Designing a minibinder for the UPF0102 protein DCX01_04480

This site asks a binder to cover oily side chains while satisfying the charged and polar groups beside them. The target, the UPF0102 protein DCX01_04480 from Bacteroidota, offers a helix that mixes acidic and hydrophobic residues, flanked by loops bearing aromatic rings. The binder has 75 residues and meets it with two helices. Nothing here is measured in a lab: the structures and the effects of all substitutions are computed.

Target sequence: MPPQRIRTSLKSYVVHPKSTNNVSQHKQQLGKEGEEIATAHLIKEKYKILARNYRSGRAEIDIVAMKDDLIIIVEVKTRETDKYGNPEESVGTGKINMLAQGAEDFMLDKDLHNNVRYDIISIIKNQYKTDVHHLIDAFWPGLY

Starting binder: MIEKFKKNKKKIKELEKRYELFAGFARNILKELEKNKGNPDSDEYQKAEIKFQYYLEKAIETFEELKELKKKAKQ

In silico complex, binder last:
């Protein structure tokens, strides 16, 4: 008699302990949803998407887009609430430098000579709303 | 010896492309600075100065590396 067929523990009402995998998967899924929302926003605003999740060395660029002969490097930030405020709408110096190196590598890889702009798309997404805030020309290399 | 020549030639080509990219960025920003030189205290002018200095420095560094590599290739 296989014990699996008589176990009531297969019912879905069992309390699940919080685990590191569940938190990591939630944050990962939220980030993926944010990138999809940012991509849809850019397409609606007439940007052409050139790449997503571009990696070169240690650099990772969330979205590379083009509009009006300009290459736009987009950093996507997604959170569930706006009540904790403001640090998610800036990029640290180390990240700026890595994004700039990634942009340069992208431009060389694609033989592109366009000017480059750096934007942030900040997204608040929860069960009640999805808010998109596109910060054009939000940062640039050489800021320090 | 032949491997060293091929490696140096490939590196020189890569550096030439990097130089052209950085110099091009600097040149385009310089045009913006000249266009706006009547308003040097504006945020737009000061931002352009920072970007210009960044790409100018990158171009100079790349040029010097290129010069040294070409000098070694002649030896």
């Amino acid at each position: 008699m296989p014990p699996q067929r008589i176990r009531t523990s297969l019912k879905s009402y069992v309390v699940h302990p919080k685990s590191t995998n569940n938190v990591s998967q939630h944050k990962q899924q939220l980030g993926k949803e944010g990138e999809e929302i940012a991509t849809a926003h850019l397409i609606k605003e007439k940007y052409k998407i050139l790449a997503r999740n571009y990696r070169s060395g240690r650099a990772e660029i969330d979205i590379v887009a083009m509009k009006d002969d300009l290459i736009i490097i987009v950093e996507v930030k997604t959170r569930e609430t706006d009540k904790y405020g403001n640090p998610e709408e800036s990029v640290g110096t180390g990240k700026i430098n890595m994004l700039a190196q990634g942009a340069e590598d992208f431009m060389l890889d694609k033989d592109l000579h366009n000017n480059v702009r750096y934007d942030i798309i900040s997204i608040i997404k929860n069960q009640y709303k999805t808010d998109v805030h596109h910060l054009i020309d939000a940062f640039w290399p050489g800021l320090y | 010896m032949i491997e060293k020549f091929k490696k140096n030639k490939k590196k020189i080509k890569e550096l030439e492309k990097r130089y052209e990219l950085f110099a091009g960025f600097a040149r385009n920003i310089l045009k913006e600075l000249e266009k706006n030189k009547g308003n040097p205290d504006s945020d737009e002018y000061q931002k352009a100065e920072i970007k210009f200095q960044y790409y100018l420095e990158k171009a100079i560094e790349t040029f010097e590396e290129l010069k040294e590599l070409k000098k070694k290739a002649k030896q």

Each round alters the working design, the best binder so far, which changes only when a variant beats it.

Round 1. Which tag fits the N28S and K51W variant: better, worse or tie? Result: Worse, by a large predicted margin. Asn28, in binder helix 1, hydrogen-bonds to target Asn115, and Lys51, in helix 2, lies against target Trp140. Serine may be too short or tryptophan too bulky, but the variant has no reliable pose to inspect.

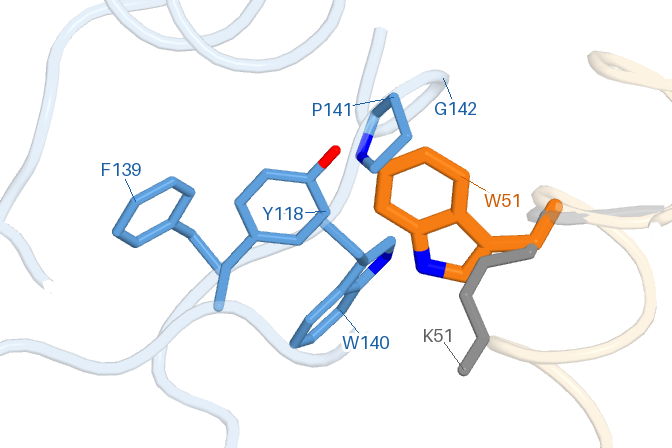
K51W laid onto the earlier design's pose near target Trp140 and Pro141, with the old side chain gray, the new one orange and target residues blue. Throughout, dashed lines are the polar contacts of just the one model drawn; only those that persist from model to model count as bonds in the text.

Round 2. If the working design acquires N28Q and K51N, which way does binding move? Result: Sharply downward, by prediction. Glutamine sets the amide that meets target Asn115 farther out, while asparagine offers target Trp140 less hydrocarbon than lysine does. Either could matter, and the modelled placement is too uncertain to decide.

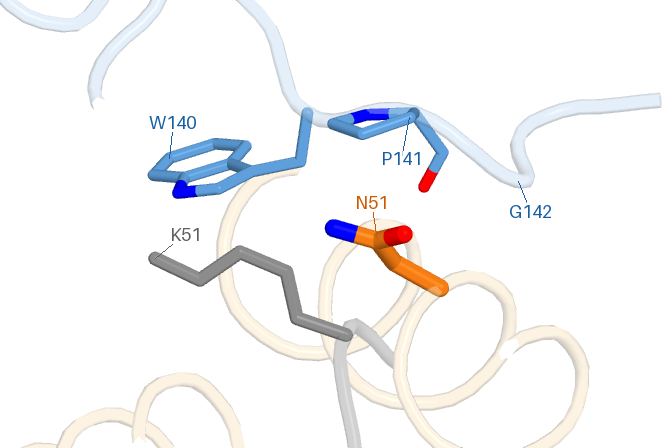
K51N beside target Trp140, Pro141 and Gly142.

Round 3. Do G24I and D43Y reduce affinity for the target? Result: No, predicted affinity rises, and both are kept. Neither original residue holds a steady contact. Now Ile24 in helix 1 rests on target His113, and Tyr43 in helix 2 on target Trp140. Covering these rings plausibly helps, though the shares of credit are unknown.

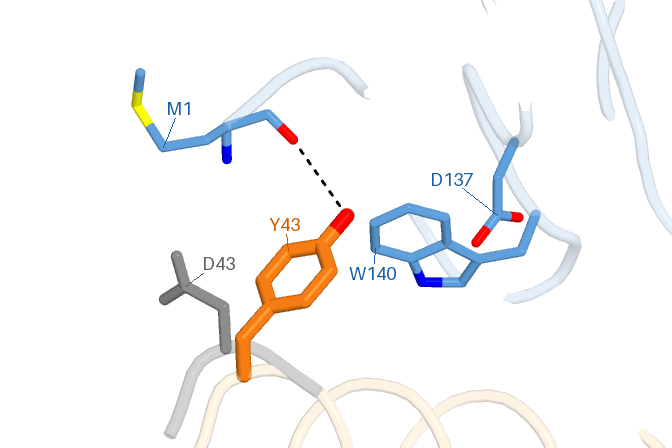
D43Y with target Asp137 and Trp140.

Round 4. Do R18D and F25Y make a better binder? Result: No, a far worse one in prediction, with no dependable pose. In helix 1, Arg18 forms a salt bridge with target Asp105 and leans on Leu108, while Phe25 covers target Met107. Aspartate would face a like charge, and tyrosine would bring a hydroxyl to an oily patch. Both are plausible costs.

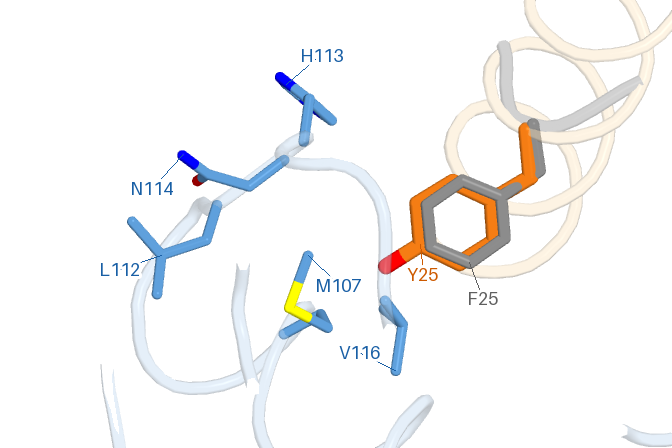
F25Y laid onto the earlier design's pose near target Met107, His113 and Val116.

Round 5. Is the K17R and I24V variant better, worse or tied? Result: A predicted tie, so neither is kept. In helix 1, Lys17 only grazes target Leu108, whereas arginine hydrogen-bonds to its backbone. Valine retains isoleucine's contact with target His113. An added hydrogen bond need not yield a net gain.

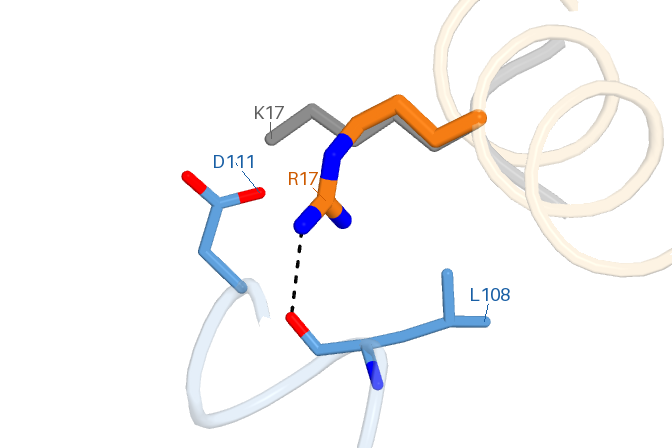
K17R near target Leu108 and Asp111.

Round 6. Suppose the working design takes K47E and Y54G: where does binding go? Result: Far downward, most likely, as no credible complex is modelled. In helix 2, Lys47 pairs with target Asp137 and lies along Trp140. Tyr54 covers target Ala100, Pro141 and Gly142 and hydrogen-bonds to Glu104. Reversing the charge may cause repulsion, while glycine removes the ring and tends to loosen a helix.

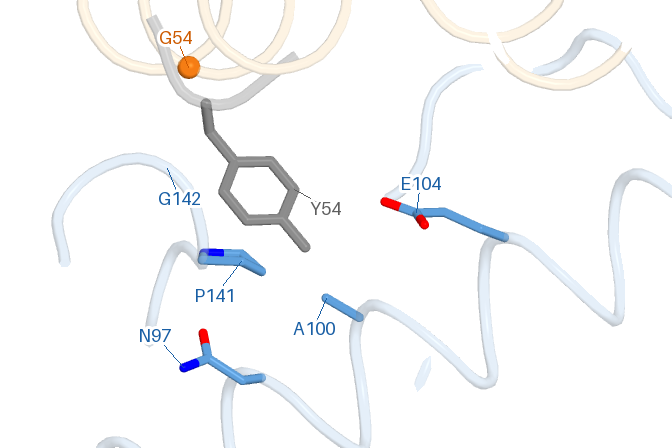
Y54G with target Ala100, Glu104, Pro141 and Gly142.

Round 7. Do F22Q and E65F weaken binding? Result: No, it is predicted to strengthen, and both join the working design. Phe22 in helix 1 simply presses against target Glu104. Glutamine keeps that contact and adds a hydrogen bond, and binder Arg18 gains a salt bridge to the same glutamate. An amide plausibly suits this acid better. Position 65, in helix 2, has no steady contact before or after, but an indirect contribution remains possible.

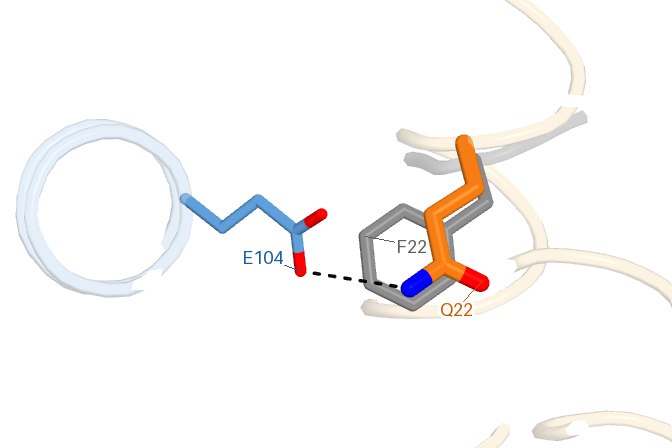
F22Q beside target Glu104.

Round 8. Is the binder better with N39K and K58Q? Result: No, it is predicted to be about the same, and neither is adopted. Binder loop position 39 holds no steady contact as either residue. In helix 2, Lys58 now hydrogen-bonds to target Gln101, and glutamine does likewise, so the charge appears dispensable.

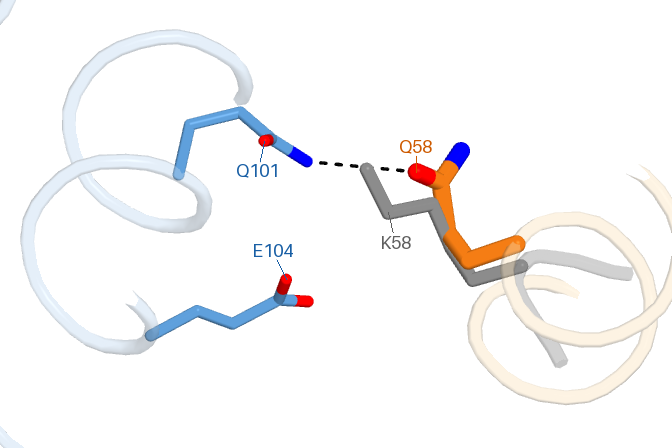
K58Q with target Gln101 and Glu104.

Round 9. Better, worse or tie for F25Y with K47L? Result: Much worse in prediction, without a trustworthy pose. Binder Phe25 sits on target Met107 and Val116, where a hydroxyl may fit poorly. Leucine cannot replace the salt bridge from binder Lys47 to target Asp137. F25Y again has a partner that could explain the loss.

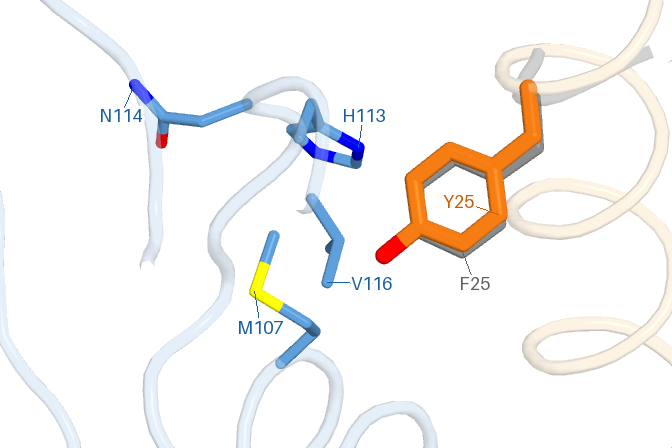
F25Y near target Met107, His113 and Val116.

Round 10. Were the working design to acquire I24Q and Y55N, how would binding shift? Result: Steeply downward, by prediction. Binder Ile24 covers target His113, and Tyr55 in helix 2 covers target Pro141. Trading both for polar amides probably sacrifices useful packing, although no reliable pose confirms this.

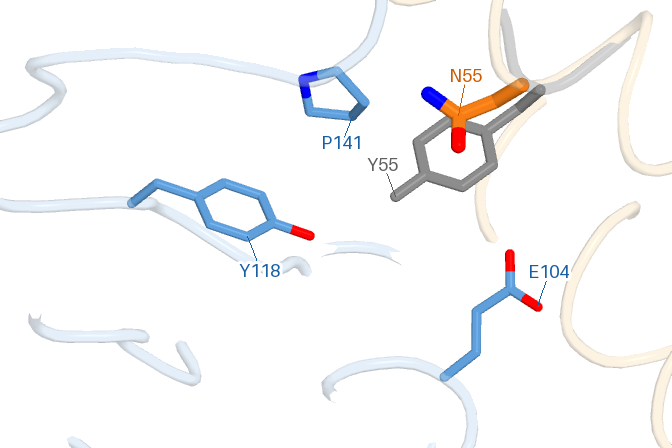
Y55N laid onto the earlier design's pose near target Glu104, Tyr118 and Pro141.

Round 11. Do N28K and I50F lower affinity? Result: No, computed affinity increases, and both are carried forward. Binder Lys28 preserves the hydrogen bond to target Asn115 and adds one to the His113 backbone. In helix 2, Ile50 touches only target Gly142, whereas phenylalanine also reaches Trp140, Leu143 and Tyr144. Binder Gln53 and Glu57 settle against target Leu143, and Arg18 against Glu104. Longer reach and broader packing may both contribute.

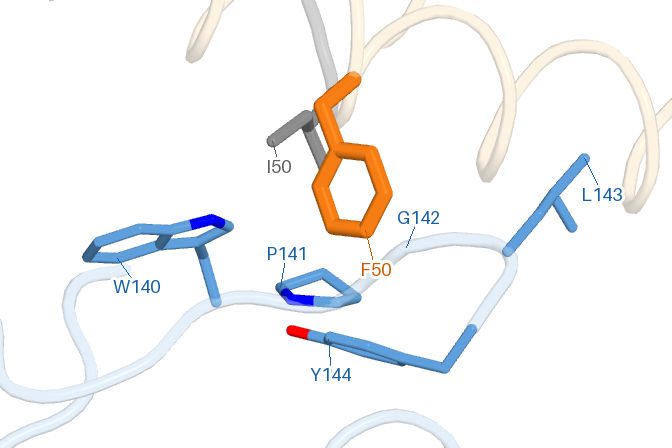
I50F among target Trp140, Gly142, Leu143 and Tyr144.

Round 12. Do K6E and K11L improve the binder? Result: No, they make it worse in prediction and are dropped. Neither helix 1 position has a steady target contact before or after. Yet binder Phe25 loses target Val116, and Phe50 loses Trp140 and Leu143. The contacts do not reveal why these distant changes occur.

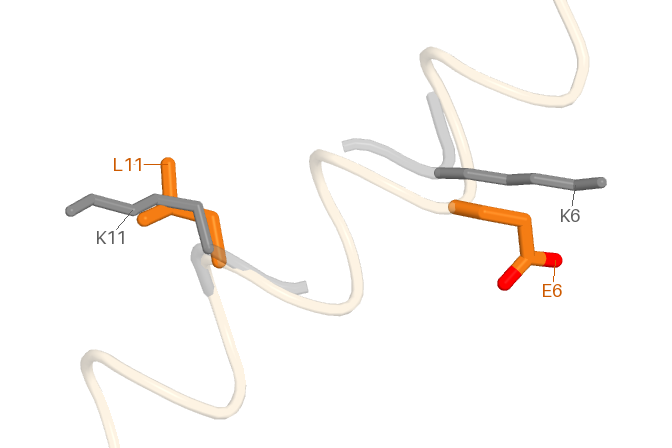
K6E and K11L, with no target residue close enough to draw.

Round 13. Which label suits Q22Y with Q46L: better, worse or tie? Result: Worse, as predicted. Like glutamine, binder Tyr22 touches and hydrogen-bonds to target Glu104, while position 46 in helix 2 makes no steady contact either way. Binder Tyr54 gains a hydrogen bond to Glu104, but Arg18 loses its salt bridge and packing there, and Gln53 leaves target Leu143. The ring may crowd the arginine.

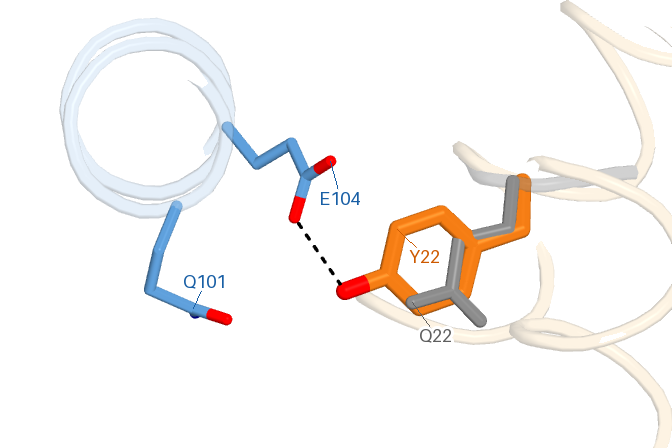
Q22Y with target Gln101 and Glu104.

Round 14. With Q22Y and K72E, which way does binding go? Result: Downward, by a large computed margin. Binder Tyr22 again bonds to target Glu104, and Arg18 again loses its packing there, consistent with crowding. Binder Phe25 shifts from target Val116 toward His113, and Lys47 from Trp140 to Leu143. Position 72 in helix 2 has no steady contact as either residue, leaving the larger drop unexplained.

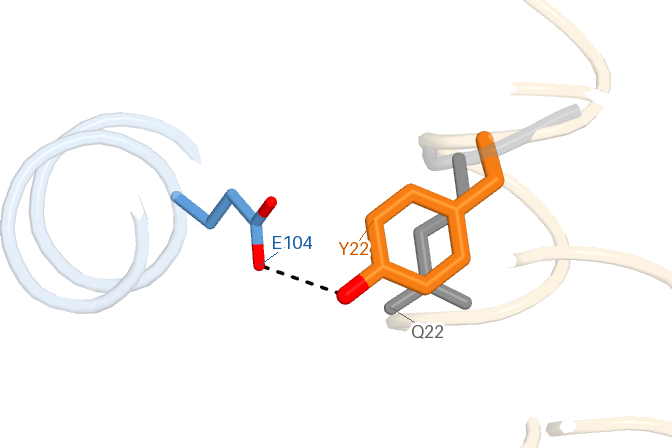
Q22Y beside target Glu104.

Round 15. Do K17S and R18A reduce affinity? Result: Yes, predicted affinity falls greatly, and no convincing pose remains. Binder Lys17 merely brushes target Leu108, but Arg18 packs against it and bridges both Glu104 and Asp105. Losing the arginine is the likelier cause, in keeping with round 4.

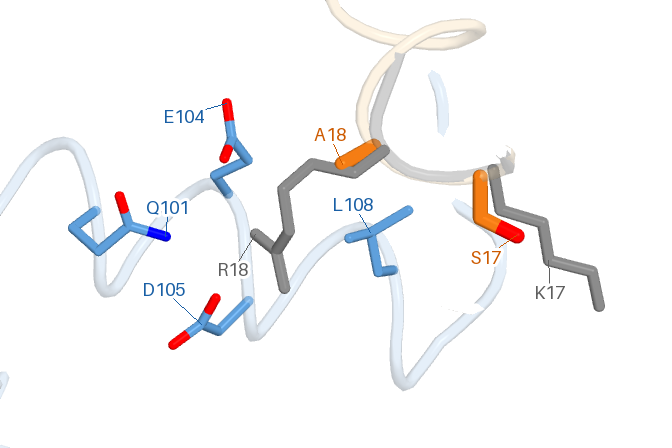
R18A and K17S laid onto the earlier design's pose near target Glu104, Asp105 and Leu108.

Round 16. Do K51Y and L56M give a better binder? Result: No, it is predicted to be no different, so the working design stands. Binder Tyr51 keeps lysine's contact with target Trp140 and adds Pro141, while position 56 in helix 2 still has no steady contact. Elsewhere, gains and losses may cancel: binder Tyr43 bonds to target Asp137, for example, but Phe25 loses Val116. Position 51 can apparently accept a ring, so bulk alone is a doubtful explanation for round 1.

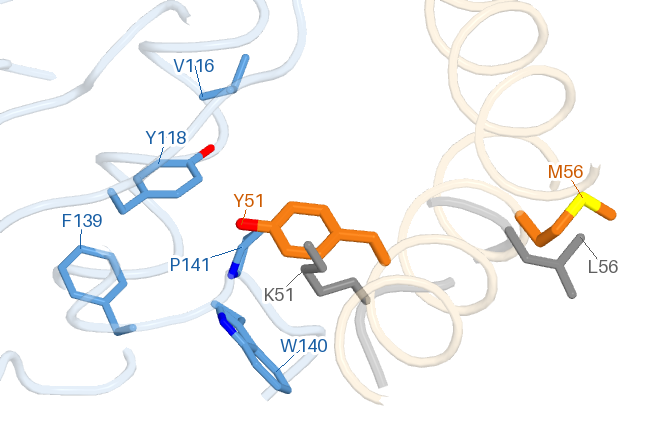
K51Y and L56M with target Tyr118, Trp140 and Pro141.

Round 17. Is the I24A and K47L variant better, worse or tied? Result: Far worse, by prediction. Binder Ala24 lacks isoleucine's hold on target His113. Leu47 only skims target Asp137, giving up the salt bridge and the Trp140 contact. Despite some new packing elsewhere, binder Tyr54 also loses target Ala100, and Tyr55 loses Pro141. Either substitution could drive the decline.

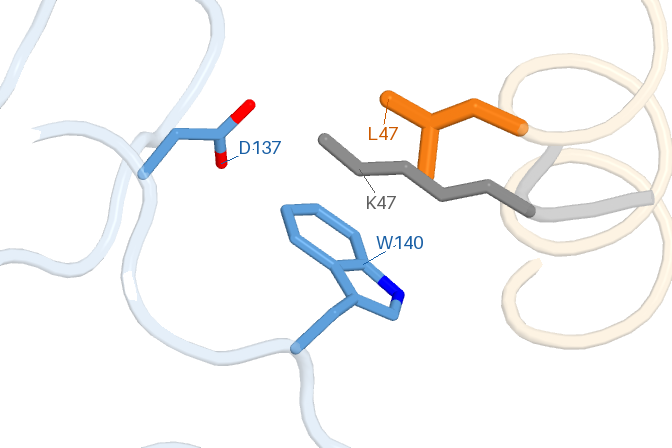
K47L near target Asp137 and Trp140.

Round 18. If the working design gains K47S and K51R, where does binding head? Result: Strongly downward, in the computed comparison. Both binder positions still touch target Trp140, but serine loses the salt bridge to Asp137, and binder Phe50 loses target Leu143. New hydrogen bonds from binder Tyr43 to Asp137 apparently cannot compensate. The missing charge is the likely cost, though no round changes Lys47 alone.

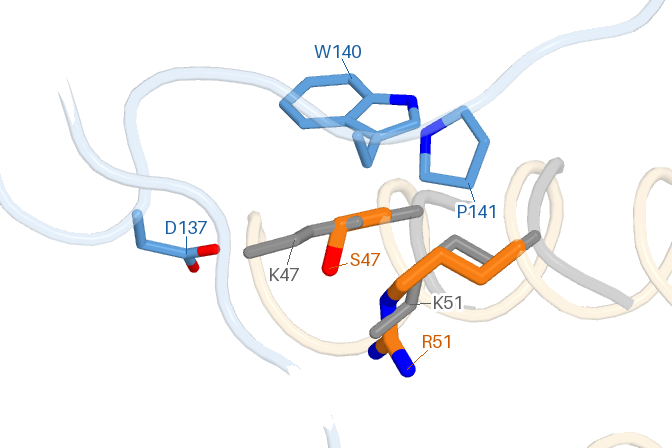
K47S and K51R with target Asp137, Trp140 and Pro141.

The best design overall comes from round 11 and carries F22Q, G24I, N28K, D43Y, I50F and E65F. It is predicted to bind far better than the starting binder, with a confidently modelled interface, although Tyr43 and Phe65 hold no steady target contact in it.

Final binder: MIEKFKKNKKKIKELEKRYELQAIFARKILKELEKNKGNPDSYEYQKAEFKFQYYLEKAIETFEFLKELKKKAKQ

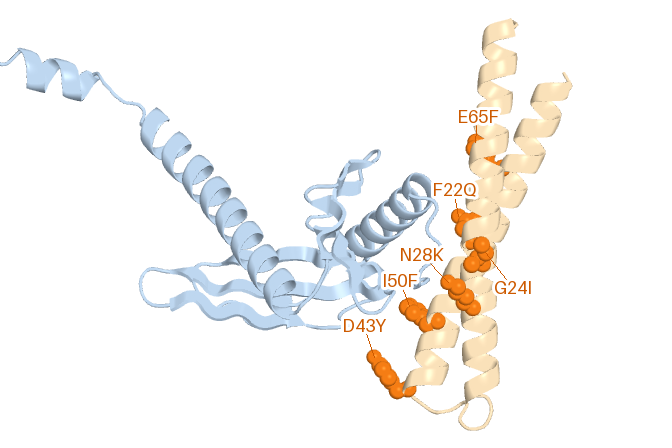
The final complex, with the target pale blue, the binder pale orange and side chains that differ from the start as orange spheres.

What does this target want? The predictions favor positive charges facing its acids: binder Arg18 at target Glu104 and Asp105, and binder Lys47 at target Asp137. They favor compact, polar Gln22 beside target Glu104, long Lys28 reaching target His113 and Asn115, and a hydrogen-bonding residue at binder position 58 for target Gln101.

For packing, they favor binder Leu21 on target Leu108 and His113, isoleucine or valine at 24 on His113, and Phe25 on Met107 and Val116. The target loop from Trp140 to Tyr144 suits rings at binder positions 50, 54 and 55, with lysine or tyrosine at 51.

They disfavor removing or reversing the charge at binder positions 18 and 47, tyrosine at 22 or 25, alanine or glutamine at 24, and loss of the rings at 54 and 55. Since every substitution comes paired, these preferences are inferences, firmest where a pattern repeats.